# Designing a minibinder for BrxF

How can a small helical protein cover exposed hydrocarbon while also satisfying the charges around it? That is the problem posed by this site on BrxF, a P-loop-containing protein of the BREX-3 system from Pseudomonadota. Leucine and isoleucine side chains lie beside acidic residues, an arginine and a glycine-rich loop, and any polar group that a binder buries needs a new partner in place of water.

Target sequence: MEVSSIERVVEDLAVMNSKLLLLIGAPDSGKSNLLGELAKRRQLKILNVGAALGQELLTIASPRRNIDAIDLLKSLSDEFSQNDLLLMDNLEILFDQELKLSPLDILKRHSQARCVVAIWPGELKDKRLTYAKIGHPEFREYSCDGVVPFRLN

Starting minibinder, 93 residues: DDRAEKRRLRQEMIEILAQIDADLEALGAAASEEDAEFADRINFALKFYKRWLHRDDDDQSIASMEEAIEALRNILRILERRLERQERERDRD

Modelled complex:
């Protein structure tokens, strides 16, 4: 079962150099359901990044969004972490150009403090992580350095 | 089944967003500087939900969709209270 496979990888993360696991797959691959099953088994909540940041940013003056988003995400990540494991979904807001964030670098920084399992909102193609399409203002491309990719069929 | 429930929840999100957009338009028609800054914060928060609705996949969980709907309903309540205050202030003039 895929849940058993991901749990083995998560256990291995604790002893690996890279503690960031990205769930990657086509839209119908069941990424969120798989993360939900992992959350149930570990008795964890999933940090819905977009919803949580969106709510918190309602109280933040517009000029402070960038700085305060970084601090808010740190606080939310600490709140949702348990047993050195953090589960994250709905990362698309991190790619917003007004926030001026480096989304993969943020995930890597959080993975220094604990194991992180996150749904990647883009693709893995030719060993490169991408978000959005070439030509789109939010397009991003990354190497897999410091990341453990987990593909769903 | 889960696909039918997800479609229902997506339609509910679309409807709440349409109400929020209409209320923002009404607020902007008579907006003070304070109301304009409030509307800007709401519009920024809405970017997530609008992007989320444009995700063309079935891997959104029902729980995360319900969470988003509750957040959108809270935004709508706050916005409607602001509009009611604006209407009362206009009626006193």

All structures and binding effects described here are inferred by computation, not observed in experiments. Each mutant is compared with the parent, meaning the best design so far, and its substitutions are kept only if it becomes the new parent. BrxF residues are marked as the target's; all others belong to the binder.

## 1. F44I and S64Q

F44 in helix 2 rests against target L57, R65, D96, E98 and L99, while S64 in helix 3 grazes target N48 and N90. What happens with isoleucine and glutamine in their places?

Prediction: The mutant ranks worse and has no reliable binding pose. A branched isoleucine may cover the patch less well than a flat ring, though either substitution could be responsible.

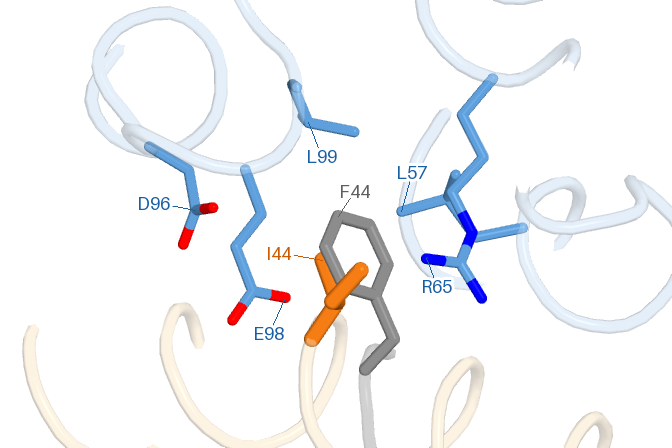
F44I beside target L57, R65, D96, E98 and L99, with the old side chain gray, the new one orange and target residues blue. Dashes in these pictures mark polar contacts in a single prediction; the text follows the consensus of the predictions, so the two can differ.

## 2. R41K, R51S and D59G

In helix 2, R41 hydrogen-bonds to the backbone of target L58, and R51 to that of target E92 while pairing with target D96 and E138. Loop residue D59 meets target P27, G30, K31 and S32. How do three smaller side chains fare?

Prediction: They are expected to hurt, and the binder's placement becomes uncertain. Lost salt bridges at 51 and 59 are a plausible cause.

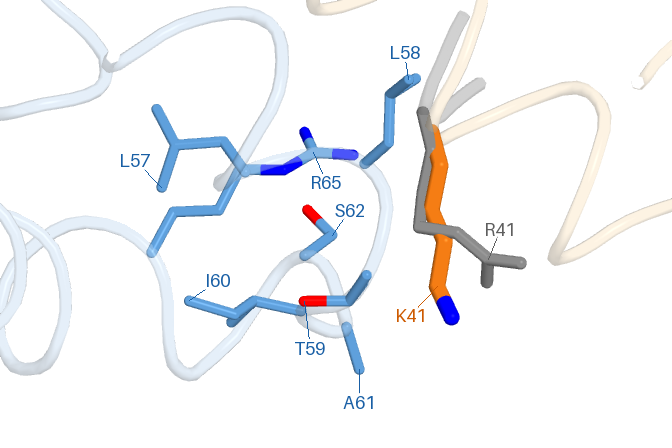
R41K near target L58, I60, S62 and R65.

## 3. F44I, Q60I and S64E

F44 covers the patch around target L57 and L99. Loop residue Q60 brushes target S32 and N90, and S64 brushes target N48 and N90. What do two isoleucines and a glutamate do here?

Prediction: This mutant falls far behind, with no dependable pose. Beyond the loss of the ring, the new residues at 60 and 64 may suit their neutral polar neighbors poorly.

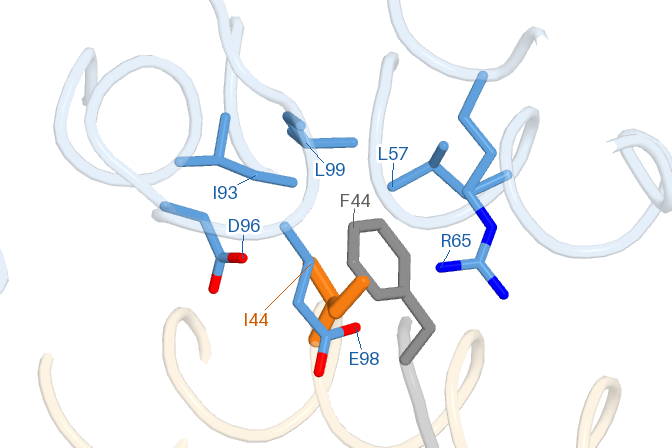
F44I among target L57, R65, I93 and L99.

## 4. I42M and F44L

I42 in helix 2 only just reaches target L58, and F44 lies against target L57 and L99. Can methionine and leucine, both hydrophobic, serve instead?

Prediction: The modelled interaction gets weaker, and no clear pose emerges. Hydrophobicity alone may be insufficient at 44, although the effect of I42M cannot be separated.

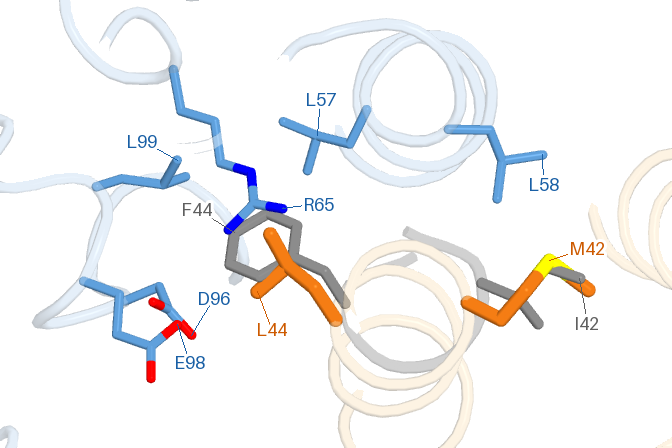
F44L and I42M with target L57, L58, R65 and L99.

## 5. F44I and R55Y

Along helix 2 from F44 and its leucine-rich patch, R55 forms a salt bridge with target E92. What if position 44 loses a ring while 55 gains one?

Prediction: The pair is predicted to destabilize the complex greatly, leaving its geometry unresolved. Giving up ring packing and a charge pair together may be the reason.

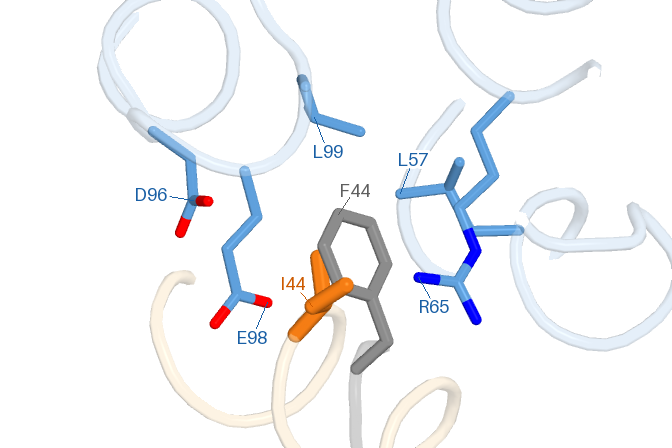
F44I facing target L57, R65, D96, E98 and L99.

## 6. W52Y and A68S

W52 in helix 2 hydrogen-bonds to target N90, whereas A68 in helix 3 has no lasting contact. What follows from a smaller aromatic at 52 and a hydroxyl at 68?

Prediction: The mutant ranks better and becomes the parent. Y52 leans on target N90, S68 skims target N48 and A51, and S64 gains a hydrogen bond to target N48, while D59 leaves target G30. Helix 3 may be settling into a better polar fit.

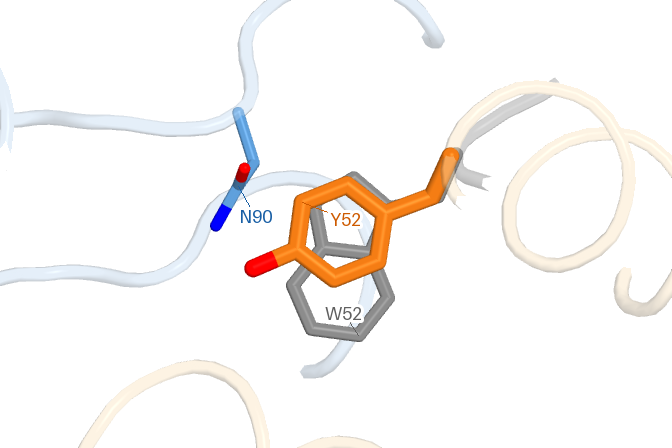
W52Y next to target N90.

## 7. F44I, D56P and S64G

F44 sits on target L57 and L99, loop residue D56 grazes target P27, and S64 now hydrogen-bonds to target N48 and N90. How does the binder respond to isoleucine, proline and glycine?

Prediction: It ranks far worse and cannot be placed reliably. The missing ring and hydroxyl probably matter, and proline and glycine could also disturb the backbone.

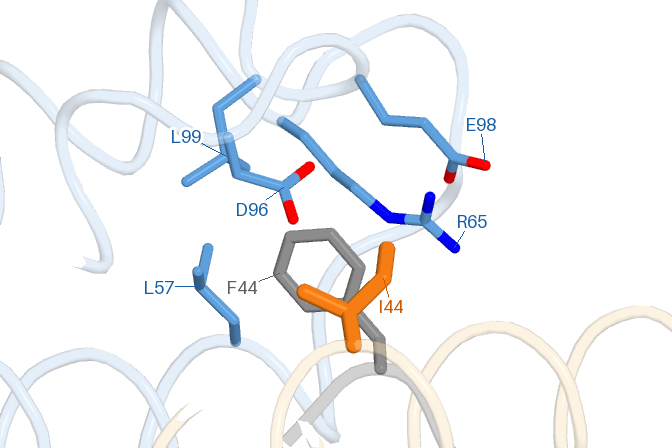
F44I amid target L57, R65, E98 and L99.

## 8. F48D, Y49M and N74H

In helix 2, F48 lies against target E92, and Y49 lightly contacts target G50, A51 and Q55. N74 in helix 3 hydrogen-bonds to target Q55. What comes of replacing both rings and the amide?

Prediction: The ranking is essentially unchanged, so the parent stays. D48 contacts target G50 and I93, M49 and A71 meet target A51, and H74 rests on target Q55. Repulsion may offset this packing, since D48 approaches target E92 and D57 approaches target D28.

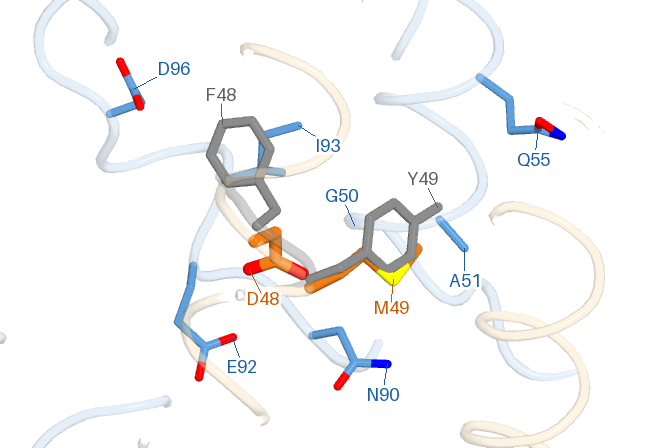
F48D and Y49M with target G50, A51, Q55, E92 and I93.

## 9. F44I and H54A

F44 spans target L57, R65 and L99, while H54, also in helix 2, makes no consistent contact. What happens when both shrink?

Prediction: The modelled interaction gets much weaker, without a trustworthy pose. Because H54 does little at the interface, suspicion falls on F44I, though it is not tested alone.

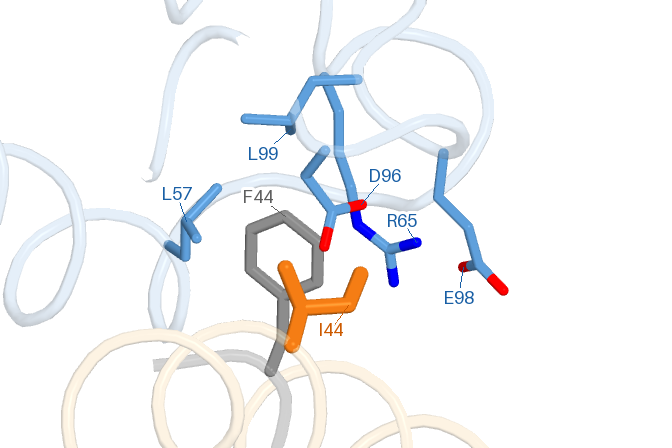
F44I against target L57, R65, D96 and L99.

## 10. R51K, D58E and E67D

R51 pairs with target D96 and E138, loop residue D58 touches target D28, and E67 in helix 3 skims target I46 and N48. Does changing their reach matter when each keeps its charge?

Prediction: The set is expected to help and is carried forward. K51 pairs with target E138 and hydrogen-bonds to target Y131. E58 hydrogen-bonds to target N33, D67 rests on target N48, and Y52 gains a bond to the backbone of target N90. The new lengths may align these polar groups better.

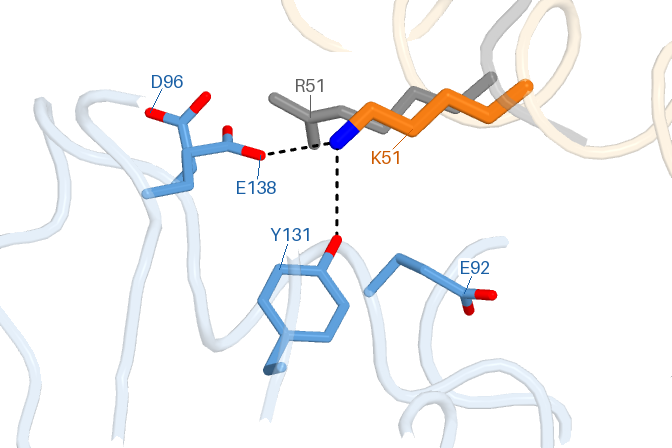
R51K among target E92, D96, Y131 and E138.

## 11. R41Y, K47R and D59L

R41 lies along target L58 and bonds to its backbone. K47 in helix 2 pairs with target D96, and D59 with target K31 while also meeting target P27 and S32. Do tyrosine, arginine and leucine suit these places?

Prediction: The mutant comes out far behind, its pose undetermined. Tyrosine may miss the carbonyl that arginine reaches, and leucine cannot form a salt bridge.

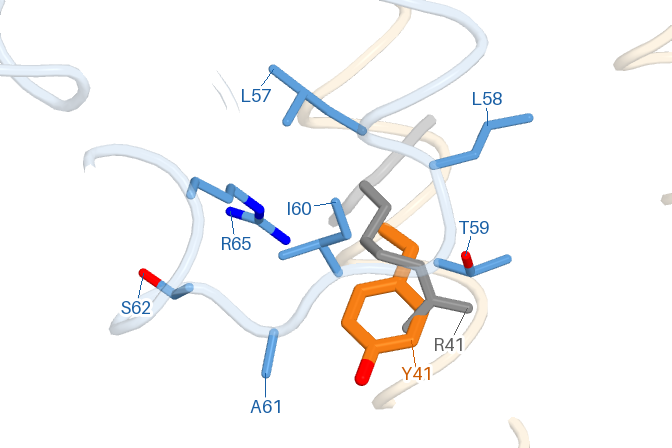
R41Y beside target L58, T59, I60 and R65.

## 12. R41D and K47Y

R41 donates a hydrogen bond to the backbone of target L58, and K47 balances target D96. What if they become acidic and aromatic, respectively?

Prediction: This is expected to hurt badly, and no convincing arrangement is found. The likely reason is that aspartate cannot donate that bond and tyrosine supplies no positive charge.

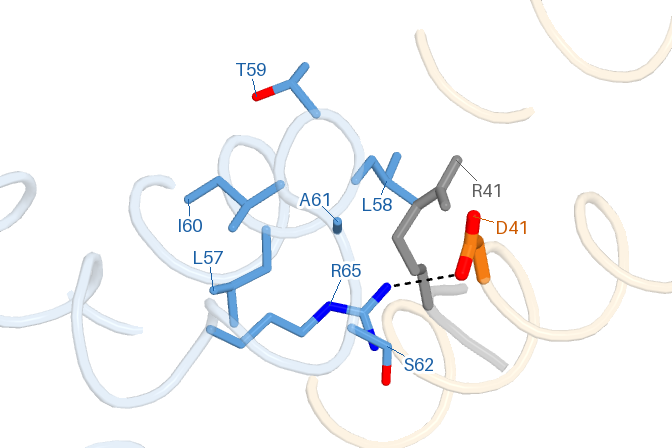
R41D near target L57, L58, I60 and R65.

## 13. R41W, S64P and N74A

All three parent residues make hydrogen bonds: R41 to the backbone of target L58, S64 to target N48 and N90, and N74 to target Q55. Can less polar residues stand in?

Prediction: The mutant ranks far worse, with no settled pose. Lost hydrogen bonds probably contribute, and proline may also distort helix 3.

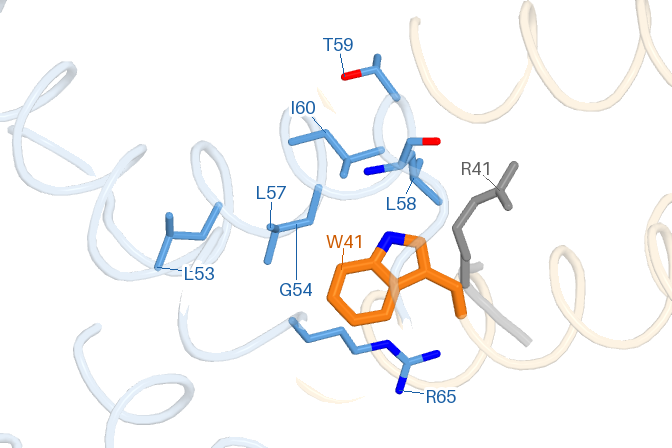
R41W with target G54, L57, L58 and I60.

## 14. K47H, S61Q and S68V

K47 pairs with target D96, loop residue S61 touches target S32, and S68 hydrogen-bonds to target N48. How do histidine, glutamine and valine compare?

Prediction: They are predicted to destabilize the complex substantially. Q61 bonds to the backbone of target S32 and Y49 to that of target A51, but H47 scarcely reaches target D96, and V68 only grazes target N48 and A51. E37 and D40 also lose hydrogen bonds to target S62. These losses apparently outweigh the gains.

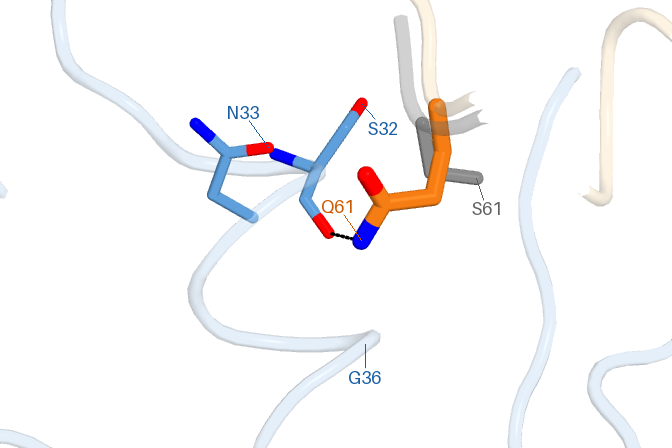
S61Q alongside target S32, N33 and G36.

## 15. E37N, F48A and R55Y

Along helix 2, E37 hydrogen-bonds to target S62, F48 covers target E92, I93 and D96, and R55 pairs with target D89 and E92. What results from removing two charges and relocating a ring?

Prediction: The mutant comes out ahead and becomes the parent. Y55 lies against target Y131 and A132 and hydrogen-bonds to target H136 and E138. A48 fits against target G50 and I93, F44 trades target D96 for I93, and K6 in helix 1 bonds to target S32. N37 has no stable partner, Y49 leaves target A51, and Y52 loses its backbone bond to target N90.

The contacts of Y55 may repay those losses, although no substitution is isolated. R55Y also appears in mutant 5, where F44I may mask any benefit.

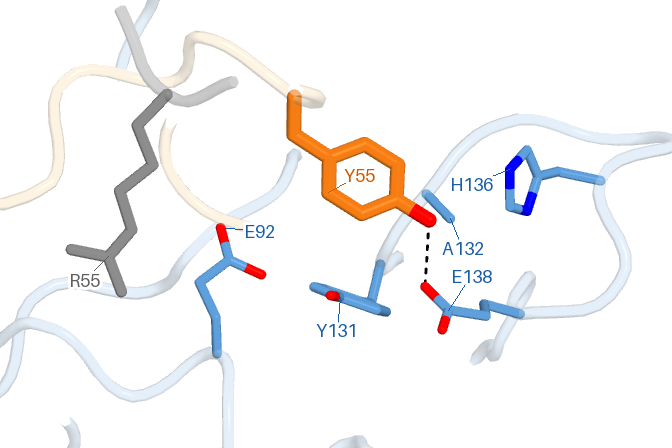
R55Y with target E92, Y131, A132, H136 and E138, the old binder laid onto the new pose.

## 16. D40E, R41E and K47R

D40 in helix 2 pairs with target R65, R41 contacts target L58, T59 and I60, and K47 bridges target D96 and E98. What does a charge reversal between two conservative substitutions do?

Prediction: The modelled interaction gets far weaker, and the pose is unclear. R41E is a likely cause, since glutamate cannot donate a hydrogen bond to a carbonyl, but the other two may contribute.

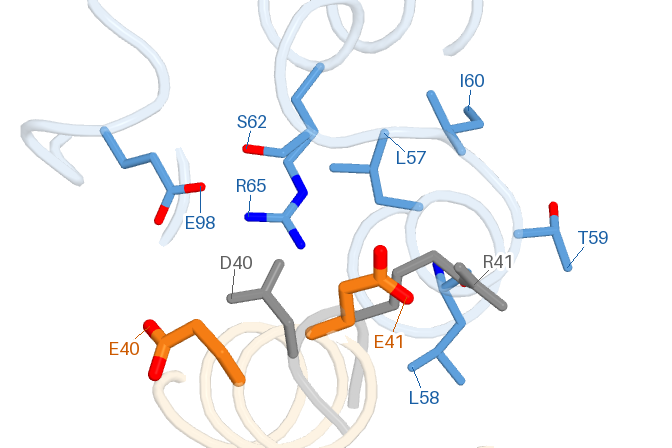
R41E and D40E near target L58, I60, S62 and R65.

## 17. K47R, K51T and S64A

K47 pairs with target D96 and E98, and K51 with target D96 and E138. S64 hydrogen-bonds to target N48 and D89. Can arginine, threonine and alanine take over?

Prediction: This mutant ranks much worse and lacks a credible pose. Removing a positive charge from the acidic cluster and a hydroxyl from beside target D89 could both be costly.

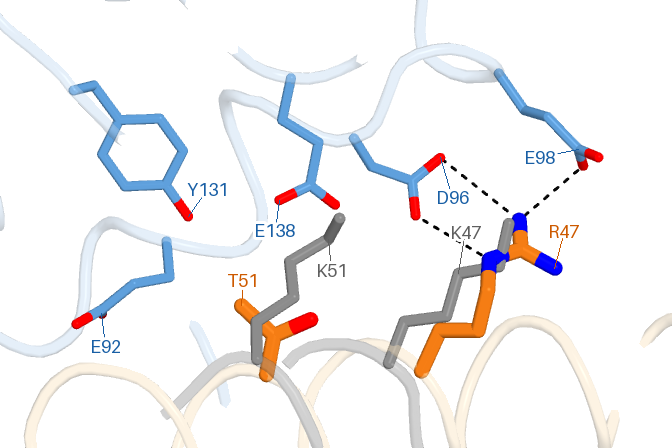
K51T and K47R facing target E92, D96, E98 and E138.

## 18. S32N and D59G

The binder's own S32, in a loop, has no persistent contact. D59 now shares a backbone hydrogen bond with target N90, touches target I119 and sits near the like charge of target E92. What do asparagine and glycine change?

Prediction: The pair is predicted to stabilize the complex and is kept. G59 retains the backbone bond, while N32 remains without a partner. E58 gains contact with target D28 and a bond to the backbone of target S29, and Y49 returns to target A51.

Glycine probably relieves repulsion and lets the loop adjust. In mutant 2, by contrast, D59G removes a salt bridge and accompanies two other interface substitutions.

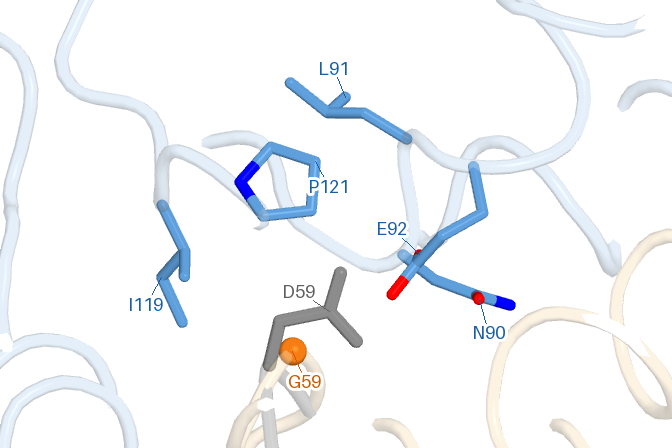
D59G beside target N90, E92, I119 and P121.

## The best design and what BrxF asks of a binder

Mutant 18 is the best overall and ranks far better than the start, with a confidently predicted interface. It carries S32N, E37N, F48A, R51K, W52Y, R55Y, D58E, D59G, E67D and A68S.

Final sequence: DDRAEKRRLRQEMIEILAQIDADLEALGAAANEEDANFADRINFALKAYKKYLHYDDEGQSIASMEDSIEALRNILRILERRLERQERERDRD

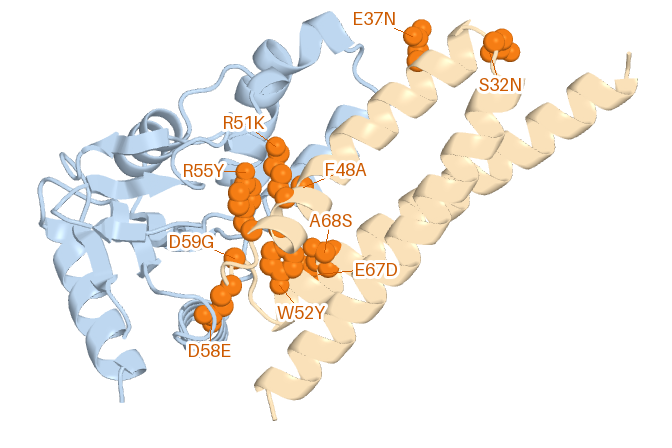
The final complex, with the target pale blue, the binder pale orange and side chains that differ from the start as orange spheres.

Because the substitutions come in groups, preferences at single positions are inferences. On helix 2, the predictions favor phenylalanine at 44 against target L57, I93 and L99, and arginine at 41 reaching the backbone of target L58. Complementary charges surround them: D40 for target R65, and lysines at 47 and 51 for target D96, E98 and E138. Alanine suffices at 48, alongside a tyrosine at 55 that both packs and hydrogen-bonds around target Y131 and H136.

In the following loop, the favored arrangement has acidic residues at 57 and 58, with D57 pairing with target K31 and E58 accepting backbone hydrogen bonds from target D28 through S32. Glycine at 59 bonds to target N90 through its backbone, and small hydroxyl side chains at 61, 64 and 68 suit target D89 and N48.

The predictions disfavor combinations that put an aliphatic residue at 44 or replace R41, K47 or S64, even conservatively. They also suggest keeping acidic side chains away from target E92.